A phenylalanine on a helix of FtsE, the ATP-binding protein of bacterial cell division, lay amid the surface addressed by a 74-residue helical minibinder. Aliphatic side chains surrounded it, with charged residues toward the margins. All structures and binding effects described here were computed, and none was checked by experiment.

Target sequence: MIDFYHVTKRFDRYSVALQDVSLHADKGEFVFLTGPSGAGKSTILKLILRQLLPTEGQIVVNGRNLATLKRSQLPMFRREIGMVFQDFKLIERMTVFENLSFVMTVLGVPPRDHKKKAYAVLRAVNLHHRLNAYPPQLSGGEQQRVAIARALINDPFLIIADEPTGNLDPDLSADVMQIFIEANLRGSTVLLATHDRELIRRTGRRVIYLEKGRLGEERAQQPAELPETPSTFMQWGSL

Starting binder: MRRRRKITREDAREFLEEAFRLISFYFGGGNRRLMEKILRLFARFLRGDVSSFRELYREARRILEEFVEEYFRR

Co-folded model of the target and the binder:
């Protein structure tokens, strides 16, 4: 699903964000990207979105070498990736439905399909009864779940998240993480950047450690147990 | 009962910046035609041709729908 091949990113001669980074994530994997603040985690996510170009090396996402993407092809590529970023806030003067509908407009979804798709993704985050609420009427955890629903709306093959629980207390963080786990169980690849070691430890998924723009050795979390029977599969569009 | 409040210059700027940021996650920050349409809408707001948030939202959404339709037509 994701391959970095000897990727270096320099912003100038004194600002090297990544140094010779090679990493791999399989299709359907759930992977944490962790490390100290400023380690290069956000740079990795921006490179995957082609918001940045590598200085050296190559990046392949879903079988496509990103160097071959023309600028005109970026929206088609990006529309299949779910994005959860802290600076991608809900618009407070729009309802939950209007926030999702605005994104669906950007994604080219016909207006007649907006209500059905919004309802489906809100069911996945247990907020289908809040379509007409405004973000200030929601708790911080509820707002974050709407932001995740927004990321899920186009059935992405890849979900990338940058500190998606960074503003939440531990109980709310666990609830939000369950939504990413459920999305992964339905087949989405998940790459989640966080510095919350306790959250990573409790989740027990693969960890890629990054420090000062360089990969450390992978620190496999000791699996607590194999998952029990396969979880129930639910598709967003199958209302 | 909540009284209807006039939208401020700051409120309109914040909304249009958020809309542009959302669009930039998908289309990139360098789409000049879309940026020009957004800036023209803000100018209409400053002139008073667009005065409520509902009107601003409808116009922004219409601009976006037309842009997306043209972009993906080919």
């Amino acid at each position: 699903m994701i391959d970095f091949y000897h990727v270096t990113k320099r912003f100038d001669r004194y600002s090297v964000a990544l140094q010779d980074v090679s990493l791999h994530a399989d299709k359907g994997e759930f992977v944490f990207l962790t490390g100290p603040s400023g380690a290069g985690k956000s740079t990795i996510l921006k490179l995957i979105l082609r918001q940045l170009l590598p200085t050296e090396g190559q990046i392949v996402v879903n079988g496509r070498n990103l160097a071959t993407l023309k600028r005109s092809q970026l929206p088609m590529f990006r529309r299949e990736i779910g994005m959860v970023f802290q600076d991608f806030k809900l618009i407070e003067r729009m309802t939950v439905f209007e926030n999702l509908s605005f994104v669906m407009t950007v994604l080219g979804v016909p207006p007649r399909d907006h209500k059905k798709k919004a309802y489906a993704v809100l069911r996945a985050v247990n907020l289908h009864h809040r379509l007409n609420a405004y973000p200030p009427q929601l708790s911080g955890g509820e707002q974050q779940r709407v932001a995740i629903a927004r990321a899920l709306i186009n059935d992405p093959f890849l979900i990338i998240a940058d500190e998606p629980t960074g503003n939440l207390d531990p109980d709310l963080s666990a609830d939000v993480m369950q939504i990413f786990i459920e999305a992964n169980l339905r087949g989405s690849t998940v790459l989640l950047a966080t510095h919350d070691r306790e959250l990573i430890r409790r989740t027990g998924r693969r960890v890629i450690y990054l420090e000062k723009g360089r990969l450390g050795e992978e620190r496999a979390q000791q699996p607590a147990e194999l998952p029990e029977t396969p979880s129930t599969f639910m598709q967003w569009g199958s209302l | 009962m909540r009284r209807r409040r006039k939208i401020t210059r700051e409120d309109a700027r914040e909304f249009l910046e958020e809309a542009f940021r959302l669009i930039s996650f998908y289309f990139g920050g360098g789409n000049r035609r879309l940026m020009e349409k957004i800036l023209r809408l803000f100018a209409r707001f400053l002139r008073g041709d667009v005065s409520s948030f509902r009107e601003l939202y409808r116009e922004a959404r219409r601009i976006l729908e037309e842009f997306v339709e043209e972009y993906f037509r080919r």

The binder engaged the target mainly through its first and third helices. Its Ala19, Leu22, Tyr57 and Leu64 gathered around that phenylalanine, Phe102, while its Asp11 formed a salt bridge with the target's Arg93. Each mutant was built from, and compared with, the best design so far, called the incumbent.

The first mutant combined Phe15→Tyr, Ser24→Asp and Phe27→Ile in the first helix, and predicted binding was much weaker. Tyr15 still rested on the target's Ile91 and Met94, and Asp24 gained a backbone hydrogen bond with its Arg78. However, Ile27 no longer reached the target's Pro75, and the binder's Tyr26 stopped packing against Arg78 and Met83. The new bond may have been poor compensation for the lost packing.

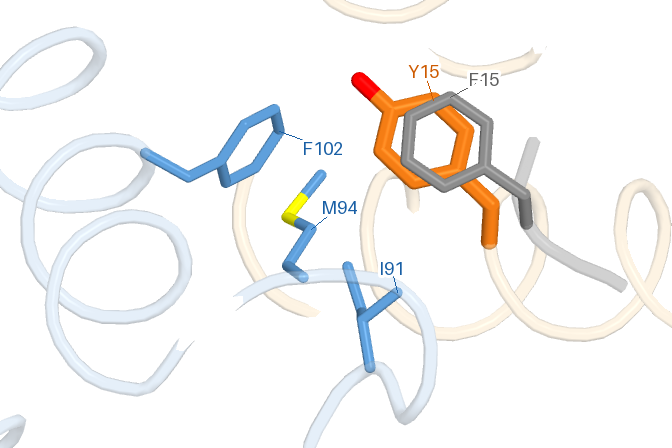
Phe15→Tyr beside Ile91, Met94 and Phe102, with the old side chain gray, the new one orange and target residues blue. Here and below, any dashes link polar atoms that lie close in one sampled model; the discussion ignores those that don't recur across predictions.

Tyr26→Gln, paired with Glu65→Leu in the third helix, was expected to give a weaker binder. The tyrosine had spread across the target's Arg78, Arg79, Met83, Val106 and Leu107. Glutamine kept only Val106 of these, adding a hydrogen bond to the Pro75 backbone. Since Leu65 met the target's Thr105 as glutamate had, losing the broad ring seemed the likelier cause.

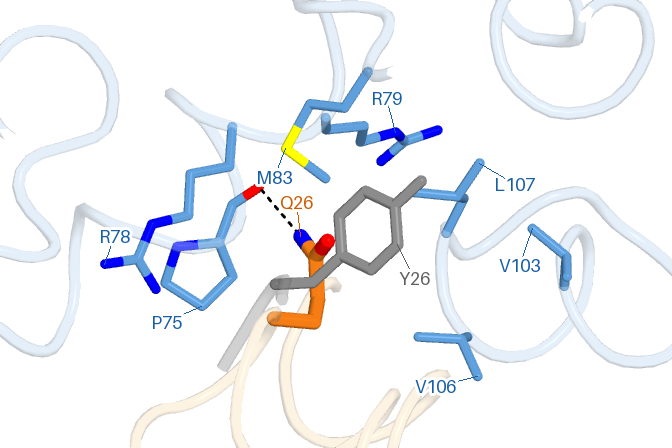
Tyr26→Gln among target residues including Pro75, Arg78, Met83 and Val106.

With Arg9→Ala and Phe25→His, both in the first helix, predicted binding became stronger. Position 9 had no lasting target contact in either form. Histidine, a smaller and more polar ring, stayed against the target's Phe88 but gave up Met83 and Phe85. These contacts did not explain the gain. Both swaps passed into the new incumbent.

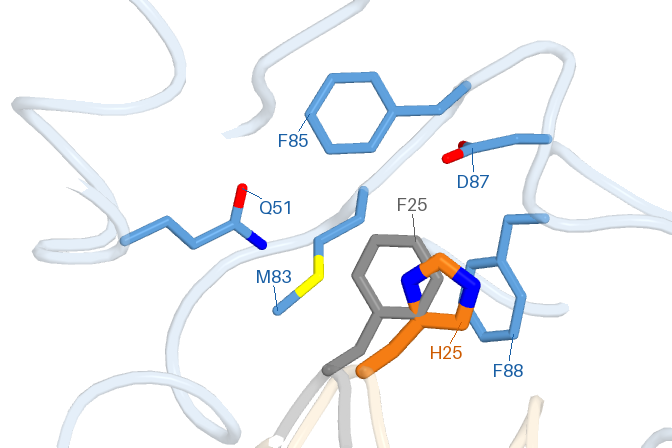
Phe25→His near the target's Gln51, Met83, Phe85 and Phe88.

A mutant carrying Asp11→Arg and Glu65→Ile was expected to be a far weaker binder. In the first helix, Asp11 had paired with the target's Arg93, and the swap put two positive charges side by side instead. Ile65 preserved the contact with the target's Thr105, so repulsion was the more plausible explanation.

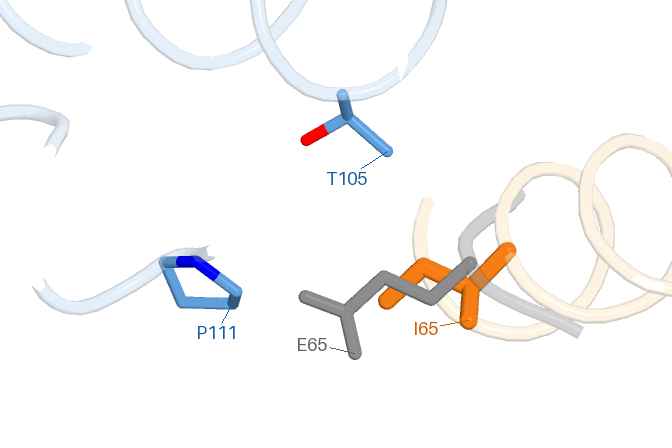
Glu65→Ile beside the target's Thr105 and Pro111.

The single swap Tyr57→Ile left predicted binding essentially unchanged. From the third helix, tyrosine had covered the target's Met94, Glu98 and Phe102, whereas isoleucine touched only Met94. The ring's extra reach apparently added little. The incumbent kept its tyrosine.

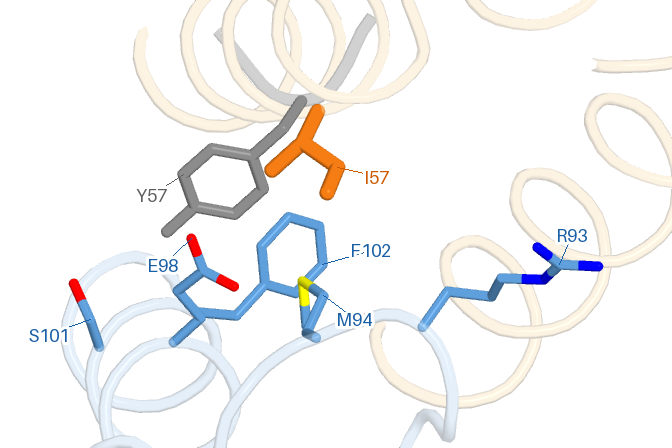
Tyr57→Ile near the target's Met94, Glu98 and Phe102.

Predicted binding was far weaker after Leu22→Ile, Leu64→Lys and Glu65→Val, and the mutant could not be placed reliably on the target. In the incumbent, Leu22 had packed against the target's Phe88, Ile91, Phe102 and Val103, and Leu64 against Phe102, Thr105 and Val106. Burying a lysine in that nonpolar patch could be costly, as could adding β-branched residues to helices, but the effects could not be separated.

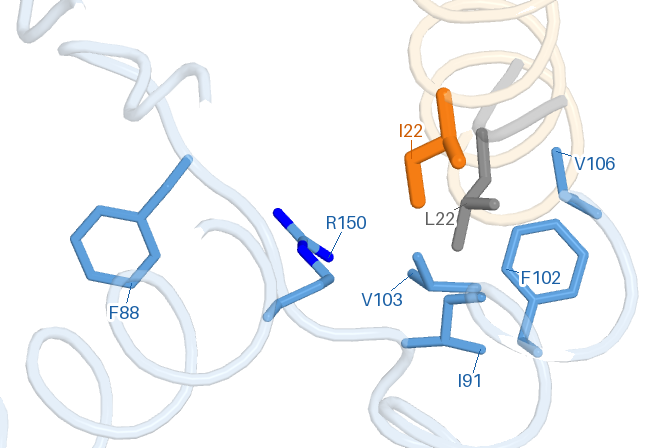
Leu22→Ile among target residues including Phe88, Phe102, Val103 and Val106.

Arg3→Ile, Tyr57→Pro and Phe72→Trp together gave a design expected to bind much more weakly, again without a trustworthy binding pose. Arg3, in the N-terminal loop, had touched the target's Tyr134, and Phe72, late in the third helix, its Pro75 and Met76. Because position 57 had tolerated isoleucine, proline's tendency to break a helix was a better suspect than loss of the ring.

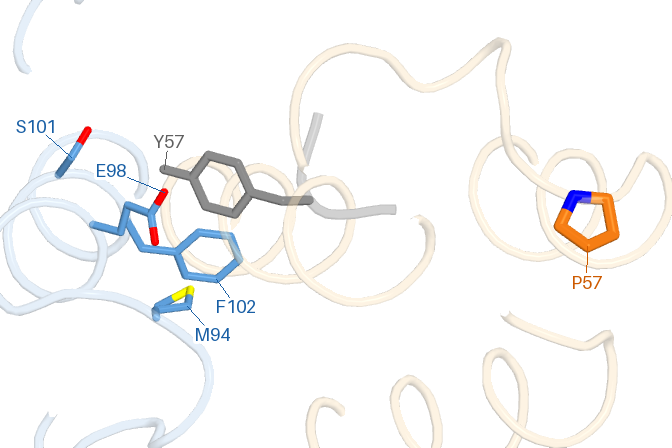
Tyr57→Pro, laid onto the earlier design's pose, near the target's Met94, Glu98 and Phe102.

Arg2→Asn alone produced stronger predicted binding. Neither side chain held a steady contact from this loop position, although the salt bridge to the target's Glu98 passed from the binder's Arg54 to its Arg3. Thinning a run of positive charges may have helped the loop settle, but the contacts offered no direct explanation. This mutant became the incumbent.

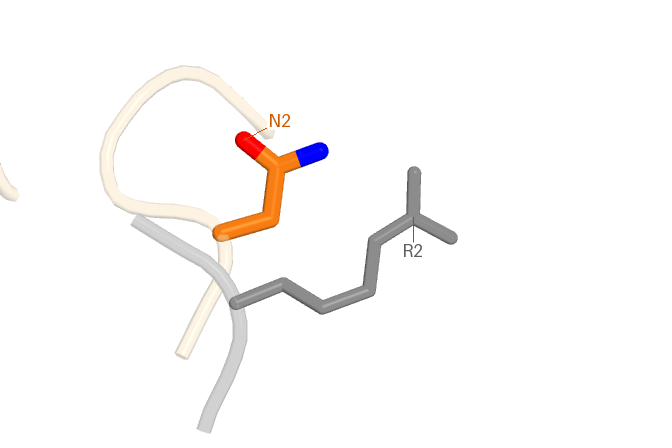
Arg2→Asn, with no target residue close enough to be drawn.

Phe27→Tyr was expected to make a weaker binder. The ring stayed on the target's Pro75 and Val106, and the tyrosine added a hydrogen bond to the Val106 backbone. Elsewhere, the binder's Leu22 traded Ile91 for Val106, its Ile23 left Phe102, and its Tyr71 lost a hydrogen bond to the Ser72 backbone. In this setting, the new bond seemed to come at the expense of fit elsewhere.

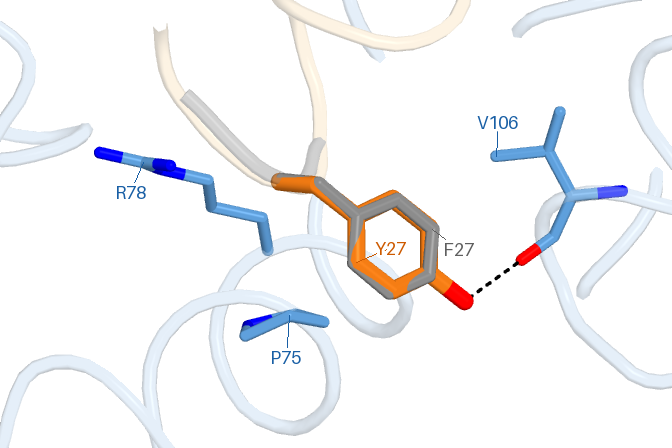
Phe27→Tyr beside the target's Pro75, Arg78 and Val106.

For Arg3→Asn with Ile23→Tyr, predicted binding was weaker. Asparagine could not maintain the salt bridge to the target's Glu98. In the first helix, Ile23 had packed against the target's Phe102, while the bulkier tyrosine merely grazed Val106. The binder's Phe15 also lost Met94, suggesting that the helix had shifted.

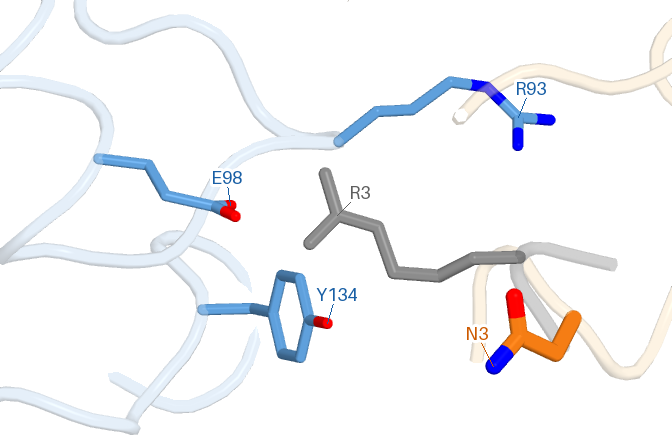
Arg3→Asn near the target's Arg93, Glu98 and Tyr134.

The combination of Arg5→Gly, Glu65→Arg and Phe72→Arg was expected to be a much weaker binder. Loop position 5 had no steady contact before or after, and Arg65 only brushed the target's Thr105 and Pro111. Arg72 exchanged nonpolar packing on the target's Met76 for a hydrogen bond to the Leu107 backbone, bringing its charge near Arg79. That basic edge probably suited a ring better.

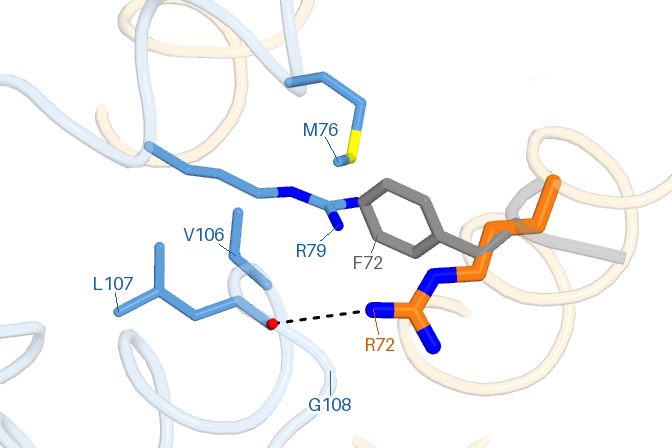
Phe72→Arg near the target's Met76, Arg79 and Leu107.

Replacing aromatic with aliphatic residues through Phe15→Leu, Tyr26→Ile and Phe72→Val made predicted binding far weaker. Leu15 touched the target's Phe102 instead of Ile91 and Met94. Ile26 retained Arg78, Val106 and Leu107 and gained Pro75, but lost Arg79, Met83, Phe88 and Val103. Val72 fell short of Met76. Hydrophobicity apparently could not stand in for size and shape.

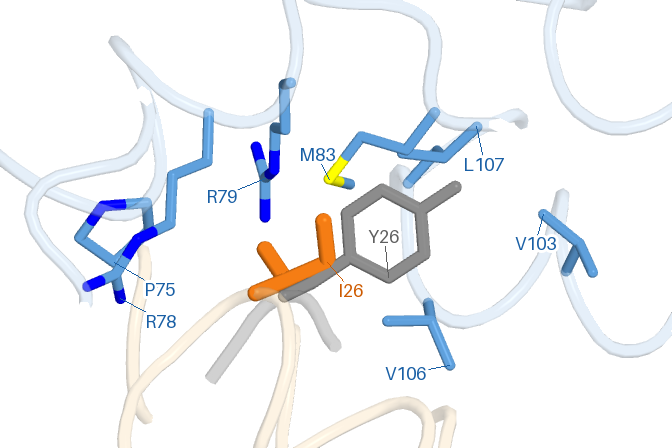
Tyr26→Ile among target residues including Arg78, Arg79, Met83 and Leu107.

Lys6→Pro, Glu18→Tyr and Tyr71→Trp yielded a mutant expected to be a stronger binder. Where Lys6 had made no lasting contact, Pro6 and its loop neighbor Arg5 now formed backbone hydrogen bonds with the target's Arg93. In the first helix, Glu18 had touched only the target's Ile91, but tyrosine also covered Phe102 and hydrogen-bonded to Arg150, suiting a spot where nonpolar surface met charge. In the third helix, Trp71 gave up a hydrogen bond to the target's Ser72 but extended its packing to Arg71. Any of the swaps could have contributed, and all entered the incumbent.

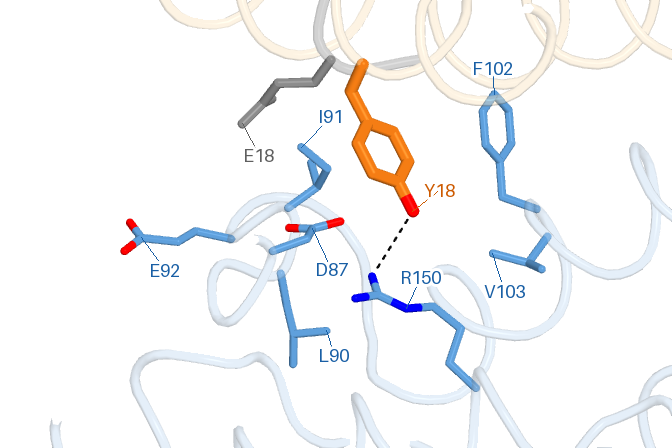
Glu18→Tyr among target residues including Ile91, Phe102 and Arg150.

When Leu22→Val was joined with Phe53→Ala, predicted binding was much weaker. Valine kept the target's Phe102, Val103 and Val106 and even touched Phe88. Alanine, in the third helix, abandoned the packing of Phe53 on the target's Arg93 and Met94, and the bond between the binder's Pro6 and Arg93 also vanished. The missing ring was the more visible loss, though valine may have fitted less snugly.

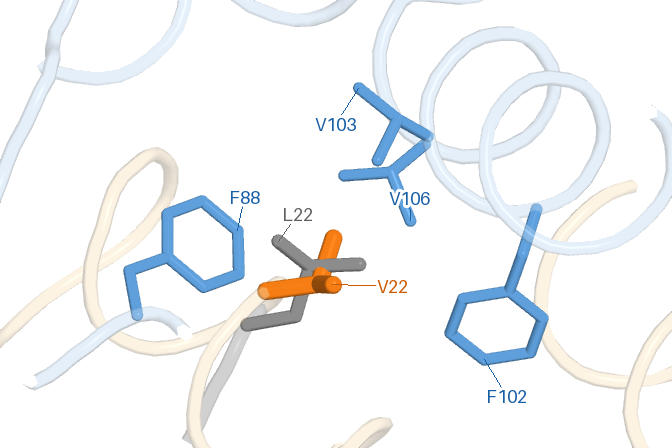
Leu22→Val beside the target's Phe88, Phe102, Val103 and Val106.

Tyr26→Lys with Phe72→Arg was expected to be a far weaker binder. Lysine preserved much of the tyrosine's packing and hydrogen-bonded to the backbone of the target's Arg78 and Ile81, but lost Arg79. Arg72 left the target's Met76 and scarcely reached Leu107 and Gly108. Both swaps replaced rings with positive charges in an arginine-rich region, probably a poor match.

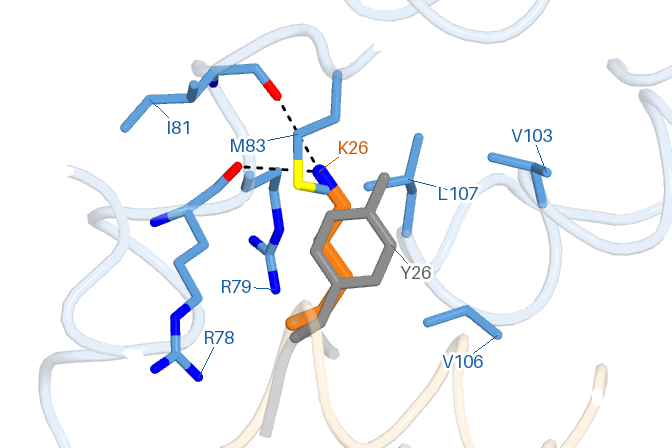
Tyr26→Lys near the target's Arg78, Arg79, Ile81 and Met83.

Arg3→Gly made no appreciable difference to predicted binding. By this stage Arg3 had no steady target contact, and glycine only skimmed the target's Arg93 and Tyr134. The side chain seemed dispensable here, and the incumbent stood.

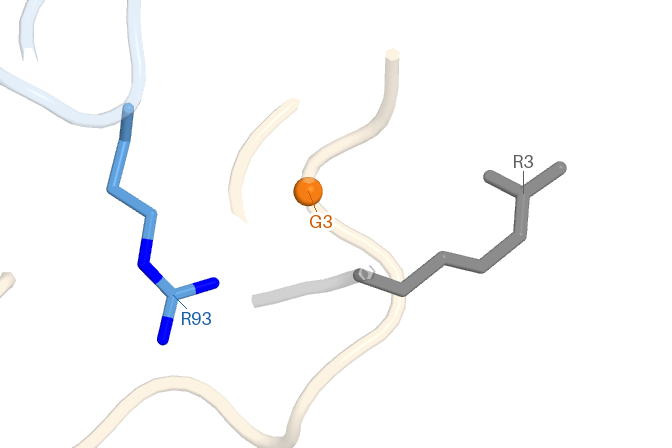
Arg3→Gly near the target's Arg93, with the old binder laid onto the new pose.

Phe27→Tyr, now accompanied by Leu64→Val, gave stronger predicted binding. Tyr27 again kept the target's Pro75 and Val106 and bonded to the Val106 backbone. Leu64 had been touching only Phe102, while the smaller valine also met Thr105 and Val106, perhaps letting the third helix sit closer. Since Tyr27 had earlier been unfavorable alone, the gain could have come from valine, from the pair, or from the swaps adopted in between. Both were kept.

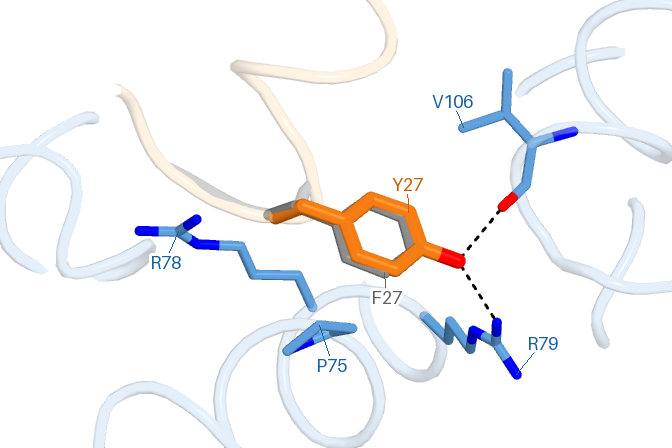
Phe27→Tyr near the target's Pro75, Arg78, Arg79 and Val106.

This mutant was the best overall, with a confidently modeled interface and far stronger predicted binding than the starting design. It carried Arg2→Asn, Lys6→Pro, Arg9→Ala, Glu18→Tyr, Phe25→His, Phe27→Tyr, Leu64→Val and Tyr71→Trp.

Final binder: MNRRRPITAEDAREFLEYAFRLISHYYGGGNRRLMEKILRLFARFLRGDVSSFRELYREARRIVEEFVEEWFRR

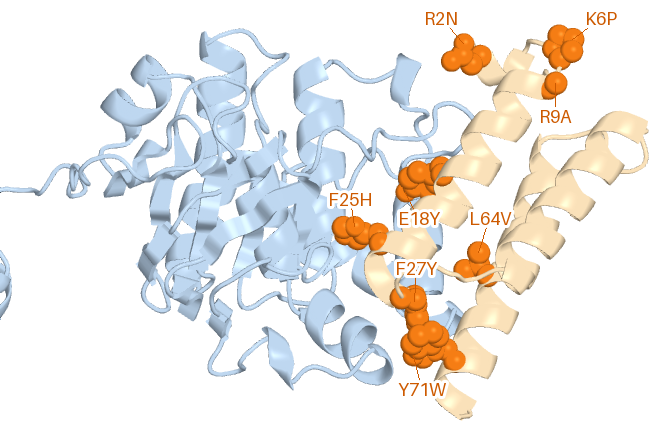
The final complex, with the target pale blue, the binder pale orange and side chains that differ from the start as orange spheres.

Taken together, the predictions favored nonpolar cover for the target's Phe102, Val103 and Val106, supplied by the binder's Leu22, Ile23 and Val64. Around this center they favored rings: Phe15 and Phe53 over the target's Met94, Tyr18 between Phe102 and Arg150, His25 by Phe88, Tyr26 across Arg78 and Met83, and aromatic residues at binder positions 27, 71 and 72 along Pro75 and Met76. The target's Arg93 was best served by an acidic residue at position 11 and backbone hydrogen bonds from the binder's loop, while positions 3 and 57 each tolerated a smaller side chain. Although most of the evidence came from combined swaps, the predictions argued against positive charge at binder positions 11, 26, 64 and 72, proline within the third helix, and trimming the rings at 15, 26, 53 and 72.